Designing a minibinder for a Uma2 family endonuclease

The starting design is a 67-residue minibinder that lays its first helix across a Uma2 family endonuclease from Verrucomicrobiota, with a loop and a second helix adding contacts alongside. All structures and binding outcomes here are computed predictions, not measurements.

Target sequence: MVTETLEKPLSYEEERGKPMPSENHAAIQINLGVEFARHREFRTYSELTLEFEGKTYTPDLSVYPRKALDLRHDQIRRTDPPLLVVEIFSPRQGYQDVMEKVDVYFRNGVKSCWIVSPPIHTITILGADGREEHHHSGVAKDPVTGLTADLEAVFS

Starting binder sequence: NEEFDREVIESLRLQQAIALRNRKRRSEEEIEERMRETRRLFRPLLTPEFQAEMDRIYEAFLAELRQ

Co-folded model of the target and the binder:
């Protein structure tokens, strides 16, 4: 009988906690990154691995206060929380997995979470205190960071 | 197509899960109005089979919300 807690080899999806990106997912990810990148007081990362509670998570985008890169001292993961994470929902992921990740992010110090739902053209902005906003059109503005995204640009 | 319709349904399940998680912060009427508007926008895009599924998950959601 094997009773140990053992990490099995994981697929890409299991290792990152998300499905492999589709064409739409990939396009929307860069489109939203472009919207955020105009806010030079922040640095937006795509596919940066975070470590919380002994597990790794790779949100589609994460946002930190901007500081100069240290090209001599690179990191493959961060343990300090970003201000904001983005999850682009893929139905293969299942909605319960998204809700669980959101809870992990908030209890580890992330302040804002954007959930992008491409089939219904929606951006949902969640705060750690349970506040929520839903955007189907126009410009979404994050209440913590002030980051903005024009939904037409994101879903083009 | 069937895959798109399933994706819409699963996206709506996510929206419902968010609403239930946060229901203490919003009135039941506000939540119902938002879900009704979302349903109004996306129901016409689905095949009849998936419209019926949308209706079933919506009614189940309302029942849970009202508990």
């Amino acid at each position: 009988m094997v009773t140990e807690t053992l990490e099995k080899p994981l697929s890409y999806e299991e290792e990152r906690g998300k499905p492999m990106p589709s064409e739409n997912h990939a396009a929307i990810q860069i489109n939203l990154g472009v919207e955020f990148a105009r806010h030079r007081e922040f640095r937006t990362y795509s596919e940066l691995t975070l470590e919380f509670e002994g597990k790794t998570y790779t949100p589609d985008l994460s946002v930190y206060p901007r500081k100069a890169l240290d090209l001599r001292h690179d990191q493959i993961r961060r343990t300090d929380p970003p201000l904001l994470v983005v999850e682009i929902f893929s139905p293969r992921q299942g909605y319960q997995d998204v809700m669980e990740k959101v809870d992990v992010y908030f209890r580890n110090g992330v302040k804002s979470c954007w959930i992008v739902s491409p089939p219904i053209h929606t951006i949902t902005i969640l705060g750690a205190d349970g506040r929520e906003e839903h955007h189907h059109s126009g410009v979404a503005k994050d209440p913590v960071t002030g980051l903005t995204a024009d939904l037409e640009a994101v879903f083009s | 197509n069937e895959e798109f319709d399933r994706e819409v349904i699963e996206s709506l399940r996510l929206q419902q899960a968010i609403a239930l998680r946060n229901r203490k912060r919003r009135s039941e009427e506000e939540i119902e109005e938002r879900m009704r508007e979302t349903r109004r926008l996306f129901r016409p895009l689905l095949t009849p089979e998936f419209q019926a599924e949308m209706d079933r998950i919506y009614e189940a959601f309302l029942a849970e919300l009202r508990q």

The binder's first helix runs from the target's loop residues P91, P119 and I120, past helical Y95 and M99, to strand residues G130 and E132. From the second helix, the binder's R34 reaches the target's E132 and H134. Throughout, residues numbered up to 67 are the binder's, and higher numbers are the target's. Each candidate is made from, and compared with, the best design so far, called the template.

1. What do E10D, A17I and R21E do to the first helix? Together they are expected to reduce affinity sharply. In the template, E10 rests on the target's F89 and P91, A17 meets Y95, and R21 forms a salt bridge with D103. The candidate cannot be placed reliably, so its contacts are unknown. An acid facing D103 is a plausible liability, though shortening residue 10 or putting a branched side chain at 17 could also matter.

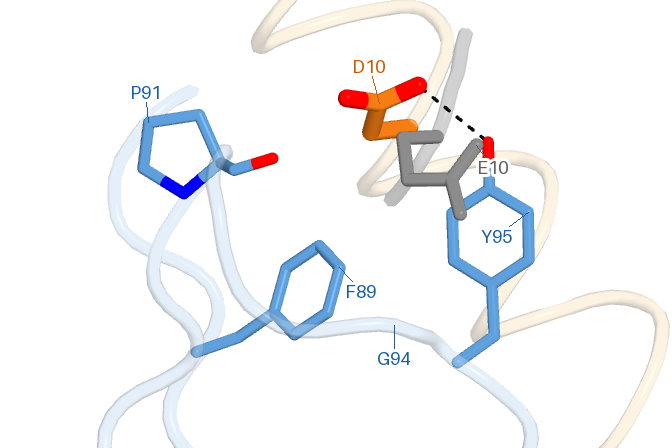
E10D is shown near the target's F89, P91 and Y95, with the old side chain gray, the new one orange and target residues blue. Here and below, any dashes link polar atoms that lie close in one sampled model; a bond that most other predictions lack is treated as absent in the text.

2. How do the larger side chains of F4Y, S11Q and A17L fare? The candidate is expected to reduce affinity. Y4 adds a hydrogen bond to the target's P119 backbone, Q11 adds one to S117, and L17 extends from Y95 to Q96 and M99. However, L12 and Q15 lose I120, and L14 loses V98. The added bulk may shift the helix, giving up existing packing for new contacts.

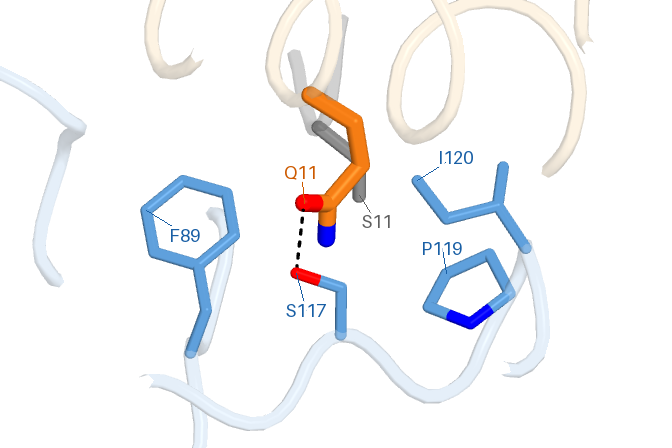
S11Q is shown with the target's F89, S117, P119 and I120.

3. What follows from L14V, I18T and R25Y? A large reduction in affinity is expected. The template's L14 nestles among the target's F89, Y95, V98 and M99, I18 touches M99, and R25 hydrogen-bonds to the D129 backbone. No dependable binding position emerges for the candidate. Valine and threonine offer less hydrophobic surface and suit a helix poorly, which could weaken the middle of the interface, but the loop edit may share the blame.

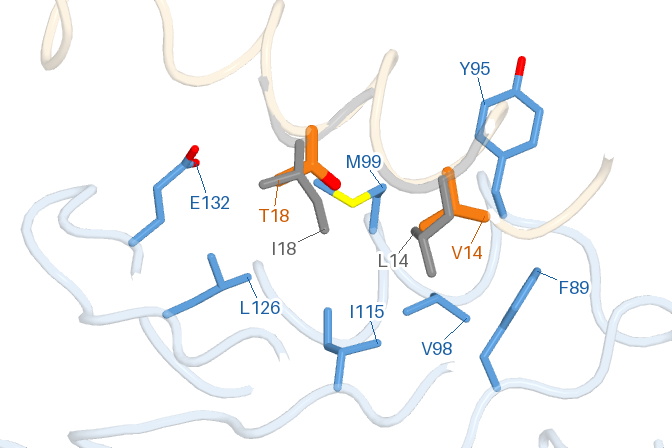
L14V and I18T are shown near the target's F89, Y95, V98, M99 and L126, with the candidate laid onto the template's pose.

4. Where do F4Y, R21D and R34K lead? They are expected to reduce affinity greatly. Y4 again bonds to the P119 backbone, but D21 replaces the salt bridge to the target's D103 with a close approach of like charges. K34, though still positive, only grazes E132 and H134, where arginine made a salt bridge and a hydrogen bond. N22 also loses its bond to E132. Disruption at both target acids probably outweighs the gain.

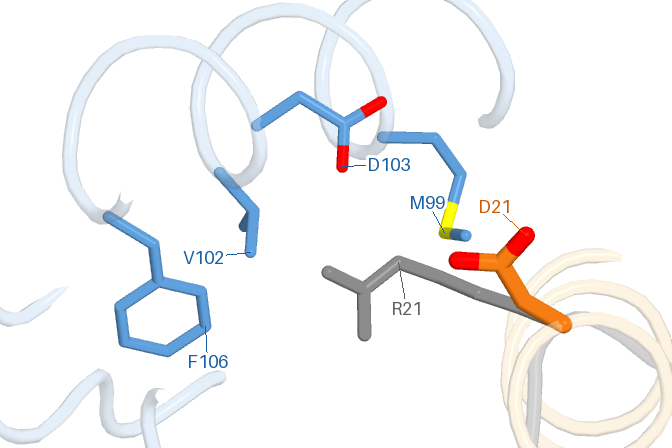
R21D is shown with the target's M99, V102, D103 and F106.

5. What happens with S11K, Q15I and F42L? Affinity is expected to fall steeply. The template's Q15 hydrogen-bonds to the target's T124 and H134, whereas I15 can only lean on H134. K11 bonds to S117 and T124, but the smaller L42 scarcely reaches I120, L12 loses it too, and L14 leaves F89. Lysine's new bonds seem not to repay the lost glutamine bonds and hydrophobic cover.

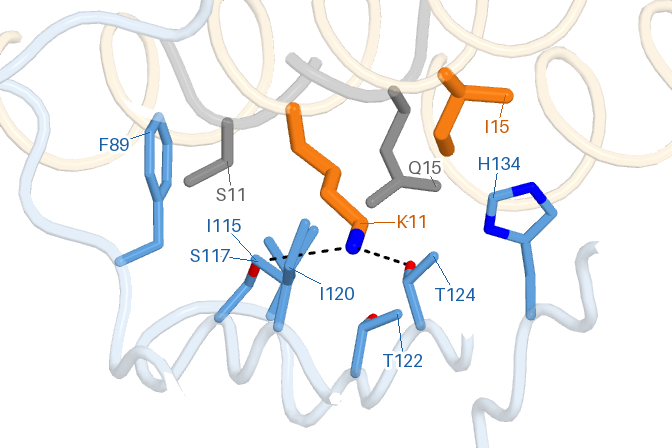
S11K and Q15I are shown with the target's S117, I120, T124 and H134.

6. How does the binder respond to E10L, R25S and R34M? This set is expected to reduce affinity substantially. L10 keeps the target's P91 but loses F89, and S25 bonds to the backbone of G130 instead of D129. M34 still touches H134, yet makes neither arginine's hydrogen bond to it nor the salt bridge to E132. Q15 also loses T124. Although I18 gains strand contacts, the thinner polar network may be the greater effect.

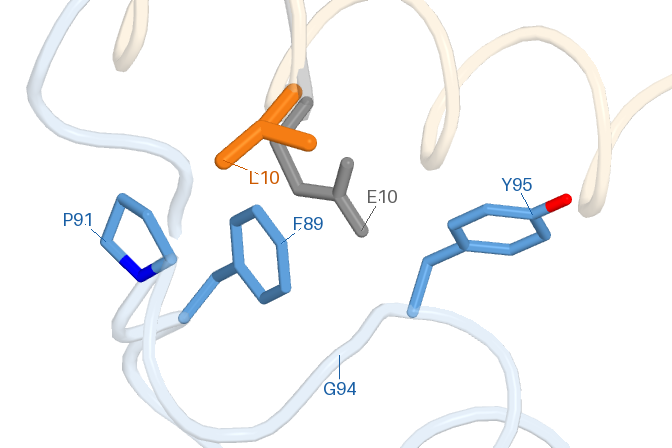
E10L is shown with the target's F89, P91 and Y95.

7. What does N22L do by itself? It is expected to reduce affinity. At the end of the first helix, N22 hydrogen-bonds to the target's G130 backbone and to E132. Leucine is similar in size and touches both residues, but its side chain cannot form these bonds. In this setting, nonpolar contact apparently does not replace them.

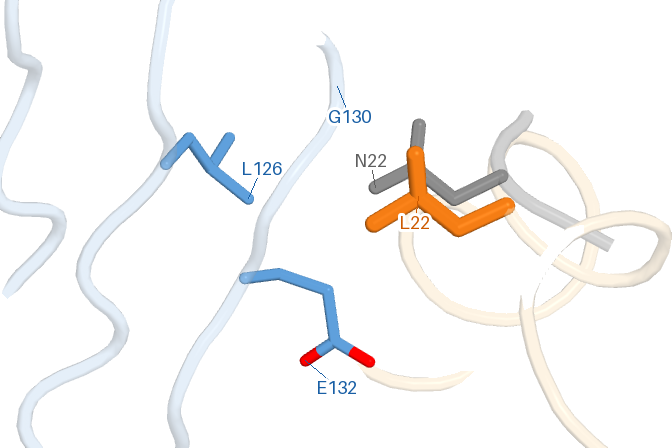
N22L is shown with the target's L126, G130 and E132.

8. Does swapping one isomer for another in I18L matter? It is expected to lower affinity. Leucine keeps isoleucine's contact with the target's M99 and adds T124 and L126, so the contacts do not explain the decline. Moving the side chain's branch point may give a less comfortable fit, even as it touches more neighbors.

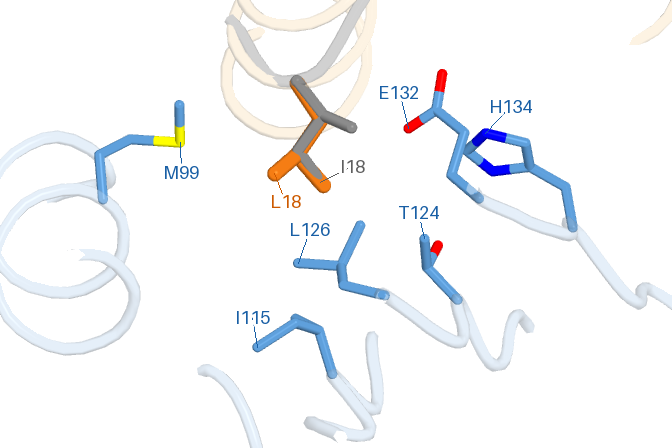
I18L is shown with the target's M99, I115, T124 and L126.

9. What comes of V8N, A19K and R34Y? The expected result is a large reduction in affinity. The template's V8 only skims the target's P119 and I120, and A19 skims E132, while R34 bonds to both E132 and H134. The candidate's placement is too uncertain to read contacts from. Tyrosine cannot form arginine's salt bridge, making R34Y a reasonable suspect, though its effect is not separated from the others.

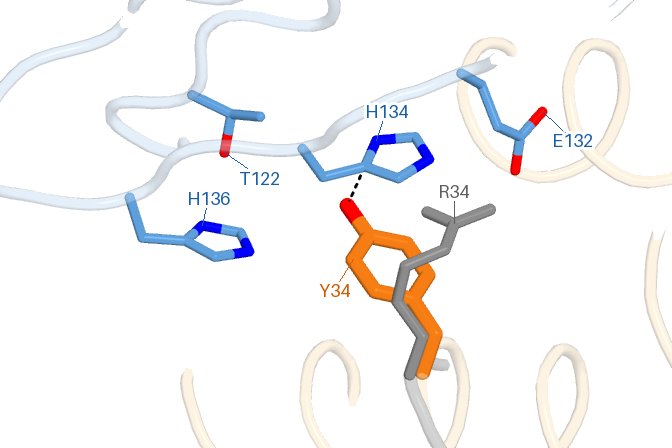
R34Y is shown near the target's T122, E132, H134 and H136.

10. What is the effect of A19V alone? This edit is expected to reduce affinity. Alanine hardly meets the target, while valine reaches H134. Around it, Q15 loses both I120 and its hydrogen bond to T124, and N22 loses its bond to E132. A small residue at 19 probably leaves room for its neighbors to make their polar contacts.

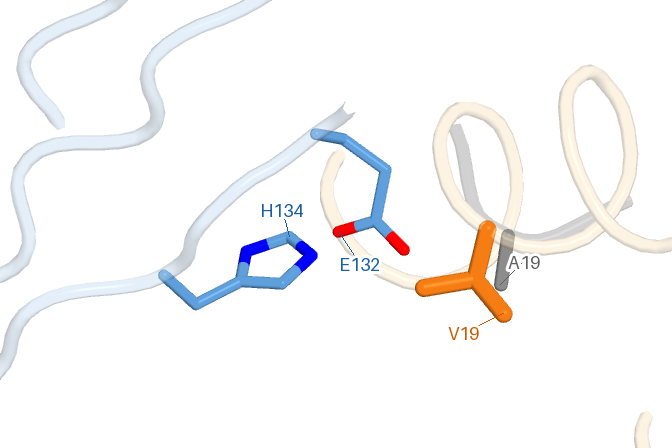
A19V is shown with the target's E132 and H134.

11. How do F4M, L12A and L14I work out? They are expected to reduce affinity severely. M4 has little of phenylalanine's contact with the target's P119, and A12 no longer reaches I120. I14 retains F89 and Y95 but loses V98 and M99. All of these edits thin the hydrophobic interface, a likely cause of the decline, and show that staying nonpolar does not guarantee the same reach.

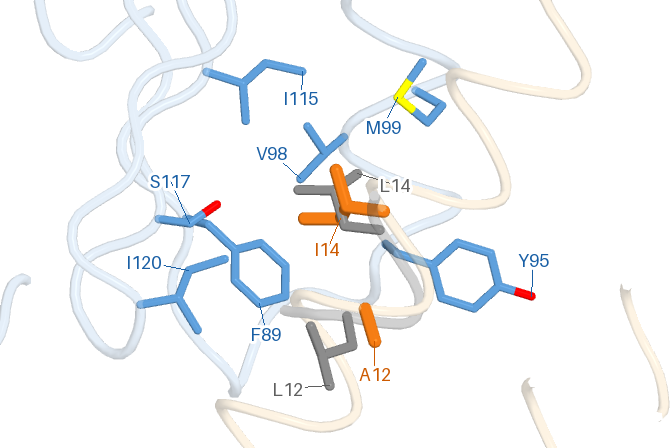
L14I and L12A are shown with the target's F89, Y95, V98, M99 and I120.

12. What about S11N, A19I and F42Y? This combination is expected to reduce affinity. N11 spreads onto the target's F89 and P119 and bonds to S117, while Y42 bonds to the I120 backbone. I19 makes little contact, yet Q15 loses I120 and N22 loses its bond to E132. Those losses also occur with A19V, suggesting that a branched residue at 19 disturbs its neighbors.

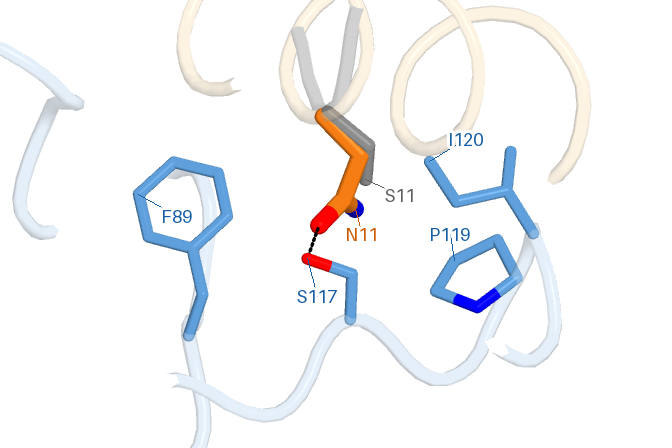
S11N is shown with the target's F89, S117, P119 and I120.

13. What results from F4Y, E7K and A19K? A major reduction in affinity is expected. Y4 bonds to the target's P119 backbone but gives up the ring's packing there. K7 touches P91 and P119 as glutamate did, and K19 gains a hydrogen bond to H134. These changes do not readily explain so large a drop, although the added positive charge could be unfavorable in an already arginine-rich helix.

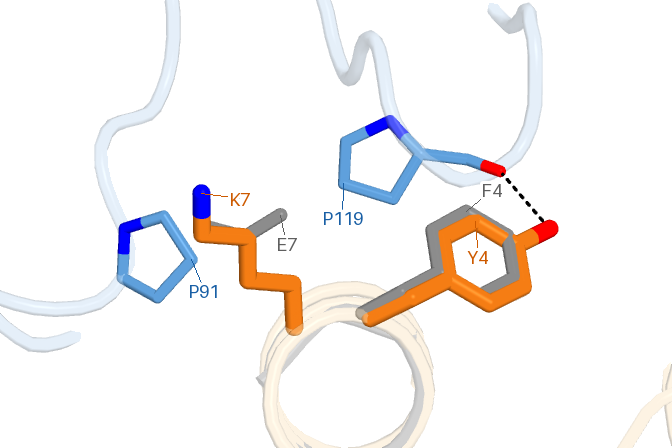
E7K and F4Y are shown with the target's P91 and P119.

14. How does the first helix take F4W, E7P and A17P? The edits are expected to reduce affinity dramatically. In the template, F4 lies against the target's P119, E7 against P91 and P119, and A17 against Y95. The candidate has no trustworthy bound arrangement. Proline lacks the backbone NH that a helix needs for hydrogen bonding, so the prolines may distort the main binding element, masking any effect of tryptophan.

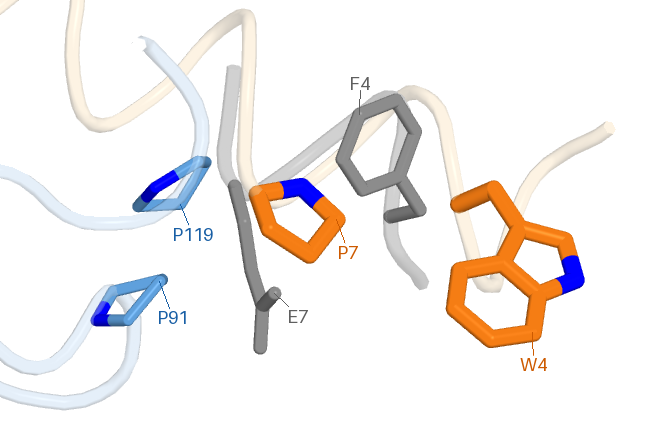
E7P and F4W are shown near the target's P91 and P119.

15. What do R34I, T38Q and R39Y bring to the second helix? Together they are expected to reduce affinity. I34 touches the target's H134 but loses the hydrogen bond to it and the salt bridge to E132. Q38 reaches H136, where threonine had no lasting contact, and residue 39 stays out of the interface. The loss of arginine's bonds at 34 is the most visible cost.

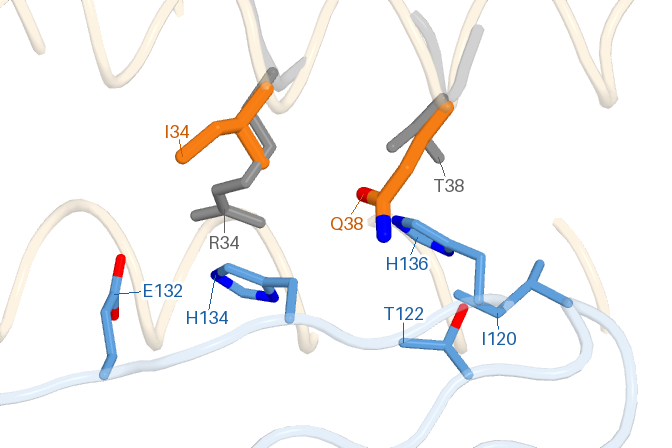
R34I and T38Q are shown with the target's I120, E132, H134 and H136.

16. What does T38Q do on its own? It is expected to enhance affinity, and this candidate becomes the template. Glutamine only brushes the target's I120 and H136, and N22 loses some packing against E132, so contacts explain little of the gain. Glutamine generally suits a helix better than threonine and may steady the one carrying R34. The result also points to R34I, R39Y or both as the problem in the previous candidate.

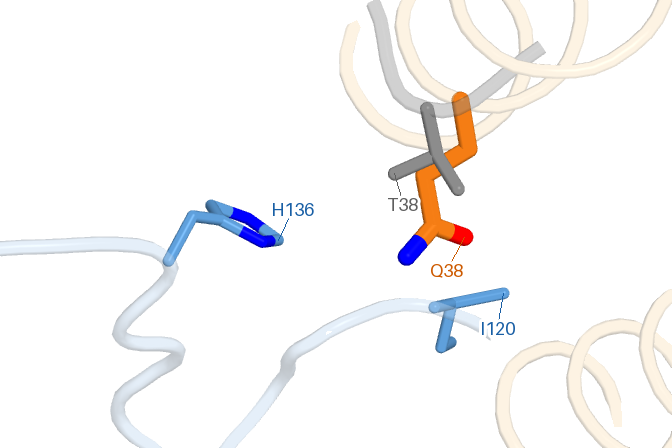
T38Q is shown with the target's I120 and H136.

17. How does N22L behave now that Q38 is present? It is again expected to reduce affinity. L22 lies against the target's G130 and E132 but gives up asparagine's hydrogen bond to E132. A contact that A17 makes with M99 in this template also disappears. As a lone edit, leucine still seems to offer too little in return for the polar bond.

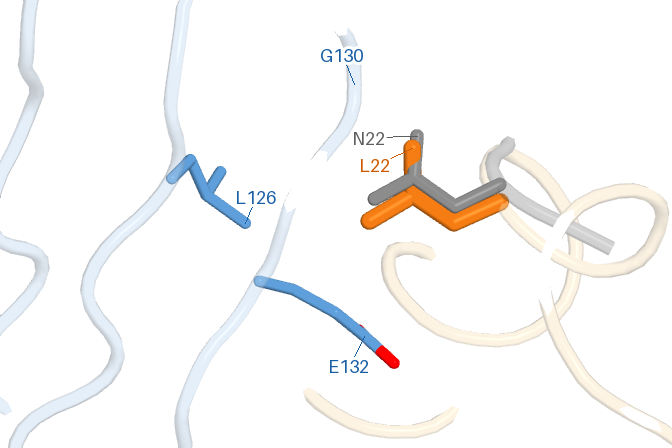
N22L is shown on the Q38 template with the target's L126, G130 and E132.

18. What happens when R13E, R21Y and N22L come together? They are expected to enhance affinity, and all three pass into the template. E13 keeps arginine's contact with the target's Y95. Y21 trades the D103 salt bridge for a hydrogen bond, retains M99 and adds packing against D103 and F106. L22 touches G130 and E132, while I18 gains I115 and L126, and V8 gains P119. Tyrosine's mix of aromatic ring and hydroxyl is an appealing explanation, but no edit can take sole credit. Given its results alone, N22L may be a cost the others outweigh, or may fit better beside Y21.

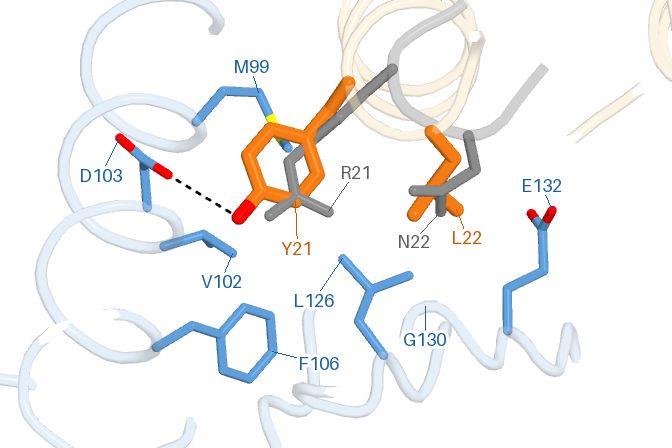
R21Y and N22L are shown with the target's M99, D103, F106, G130 and E132.

19. Where do S11I, R25K and L41F take the design? They are expected to reduce affinity considerably. I11 adds the target's F89, S117 and P119 to serine's contact with I120, but V8 loses P119, L12 loses I120 and I18 loses I115. K25 drops the hydrogen bond to the D129 backbone, while F41 touches H136 as leucine did. Crowding at 11 and a looser loop could both contribute, and the template stands.

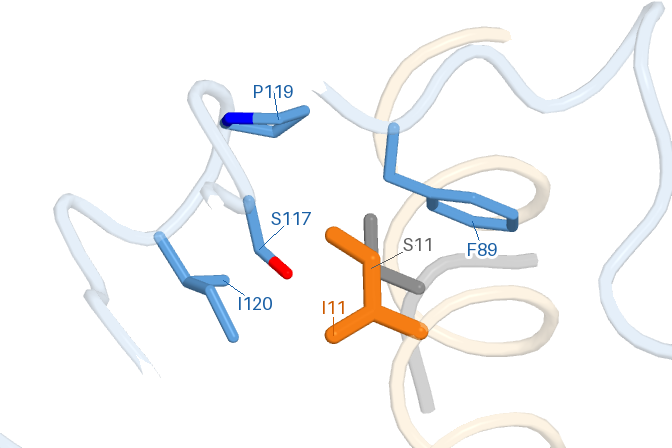
S11I is shown with the target's F89, S117, P119 and I120.

The best design overall is candidate 18, which carries R13E, R21Y, N22L and T38Q. It is expected to enhance affinity greatly over the starting design, and its interface is predicted with confidence.

Final binder sequence: NEEFDREVIESLELQQAIALYLRKRRSEEEIEERMREQRRLFRPLLTPEFQAEMDRIYEAFLAELRQ

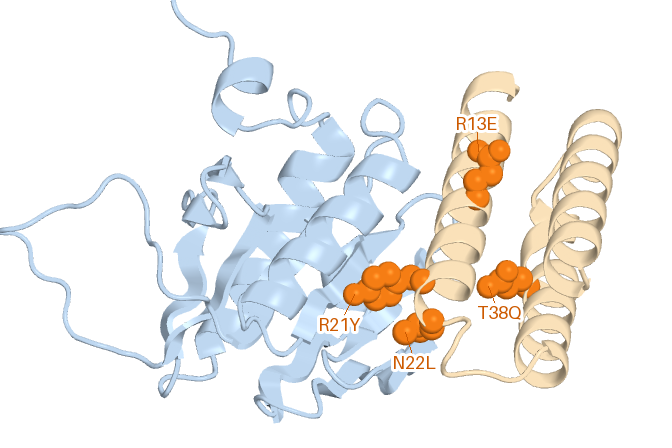
The final complex is shown with the target pale blue, the binder pale orange and the side chains that differ from the start as orange spheres.

For this target, the predictions favor an unbroken first helix with well-fitted hydrophobic side chains. The binder's L14 lies among the target's F89, Y95, V98 and M99, and I18 spans M99, I115 and L126. F4 covers P119, while L12 and F42 cover I120. At binder position 21, the favored design has a tyrosine that both reaches F106 and hydrogen-bonds to D103.

The predictions also favor keeping the polar partners around that core: Q15 for the target's T124 and H134, R25 for the D129 backbone, and R26 and R34 for E132. Glutamine is preferred to threonine at 38, while E13 and L22 are supported only in combination with Y21.

They argue against acids facing D103, prolines within the first helix, larger residues at 11 and 19, replacing R34, and even conservative swaps at 14 and 18. Most of these warnings come from grouped edits, so the firmest concern I18L, A19V and N22L on its own. Across the candidates, new contacts alone are a poor guide to predicted affinity, so it pays to check what an edit displaces.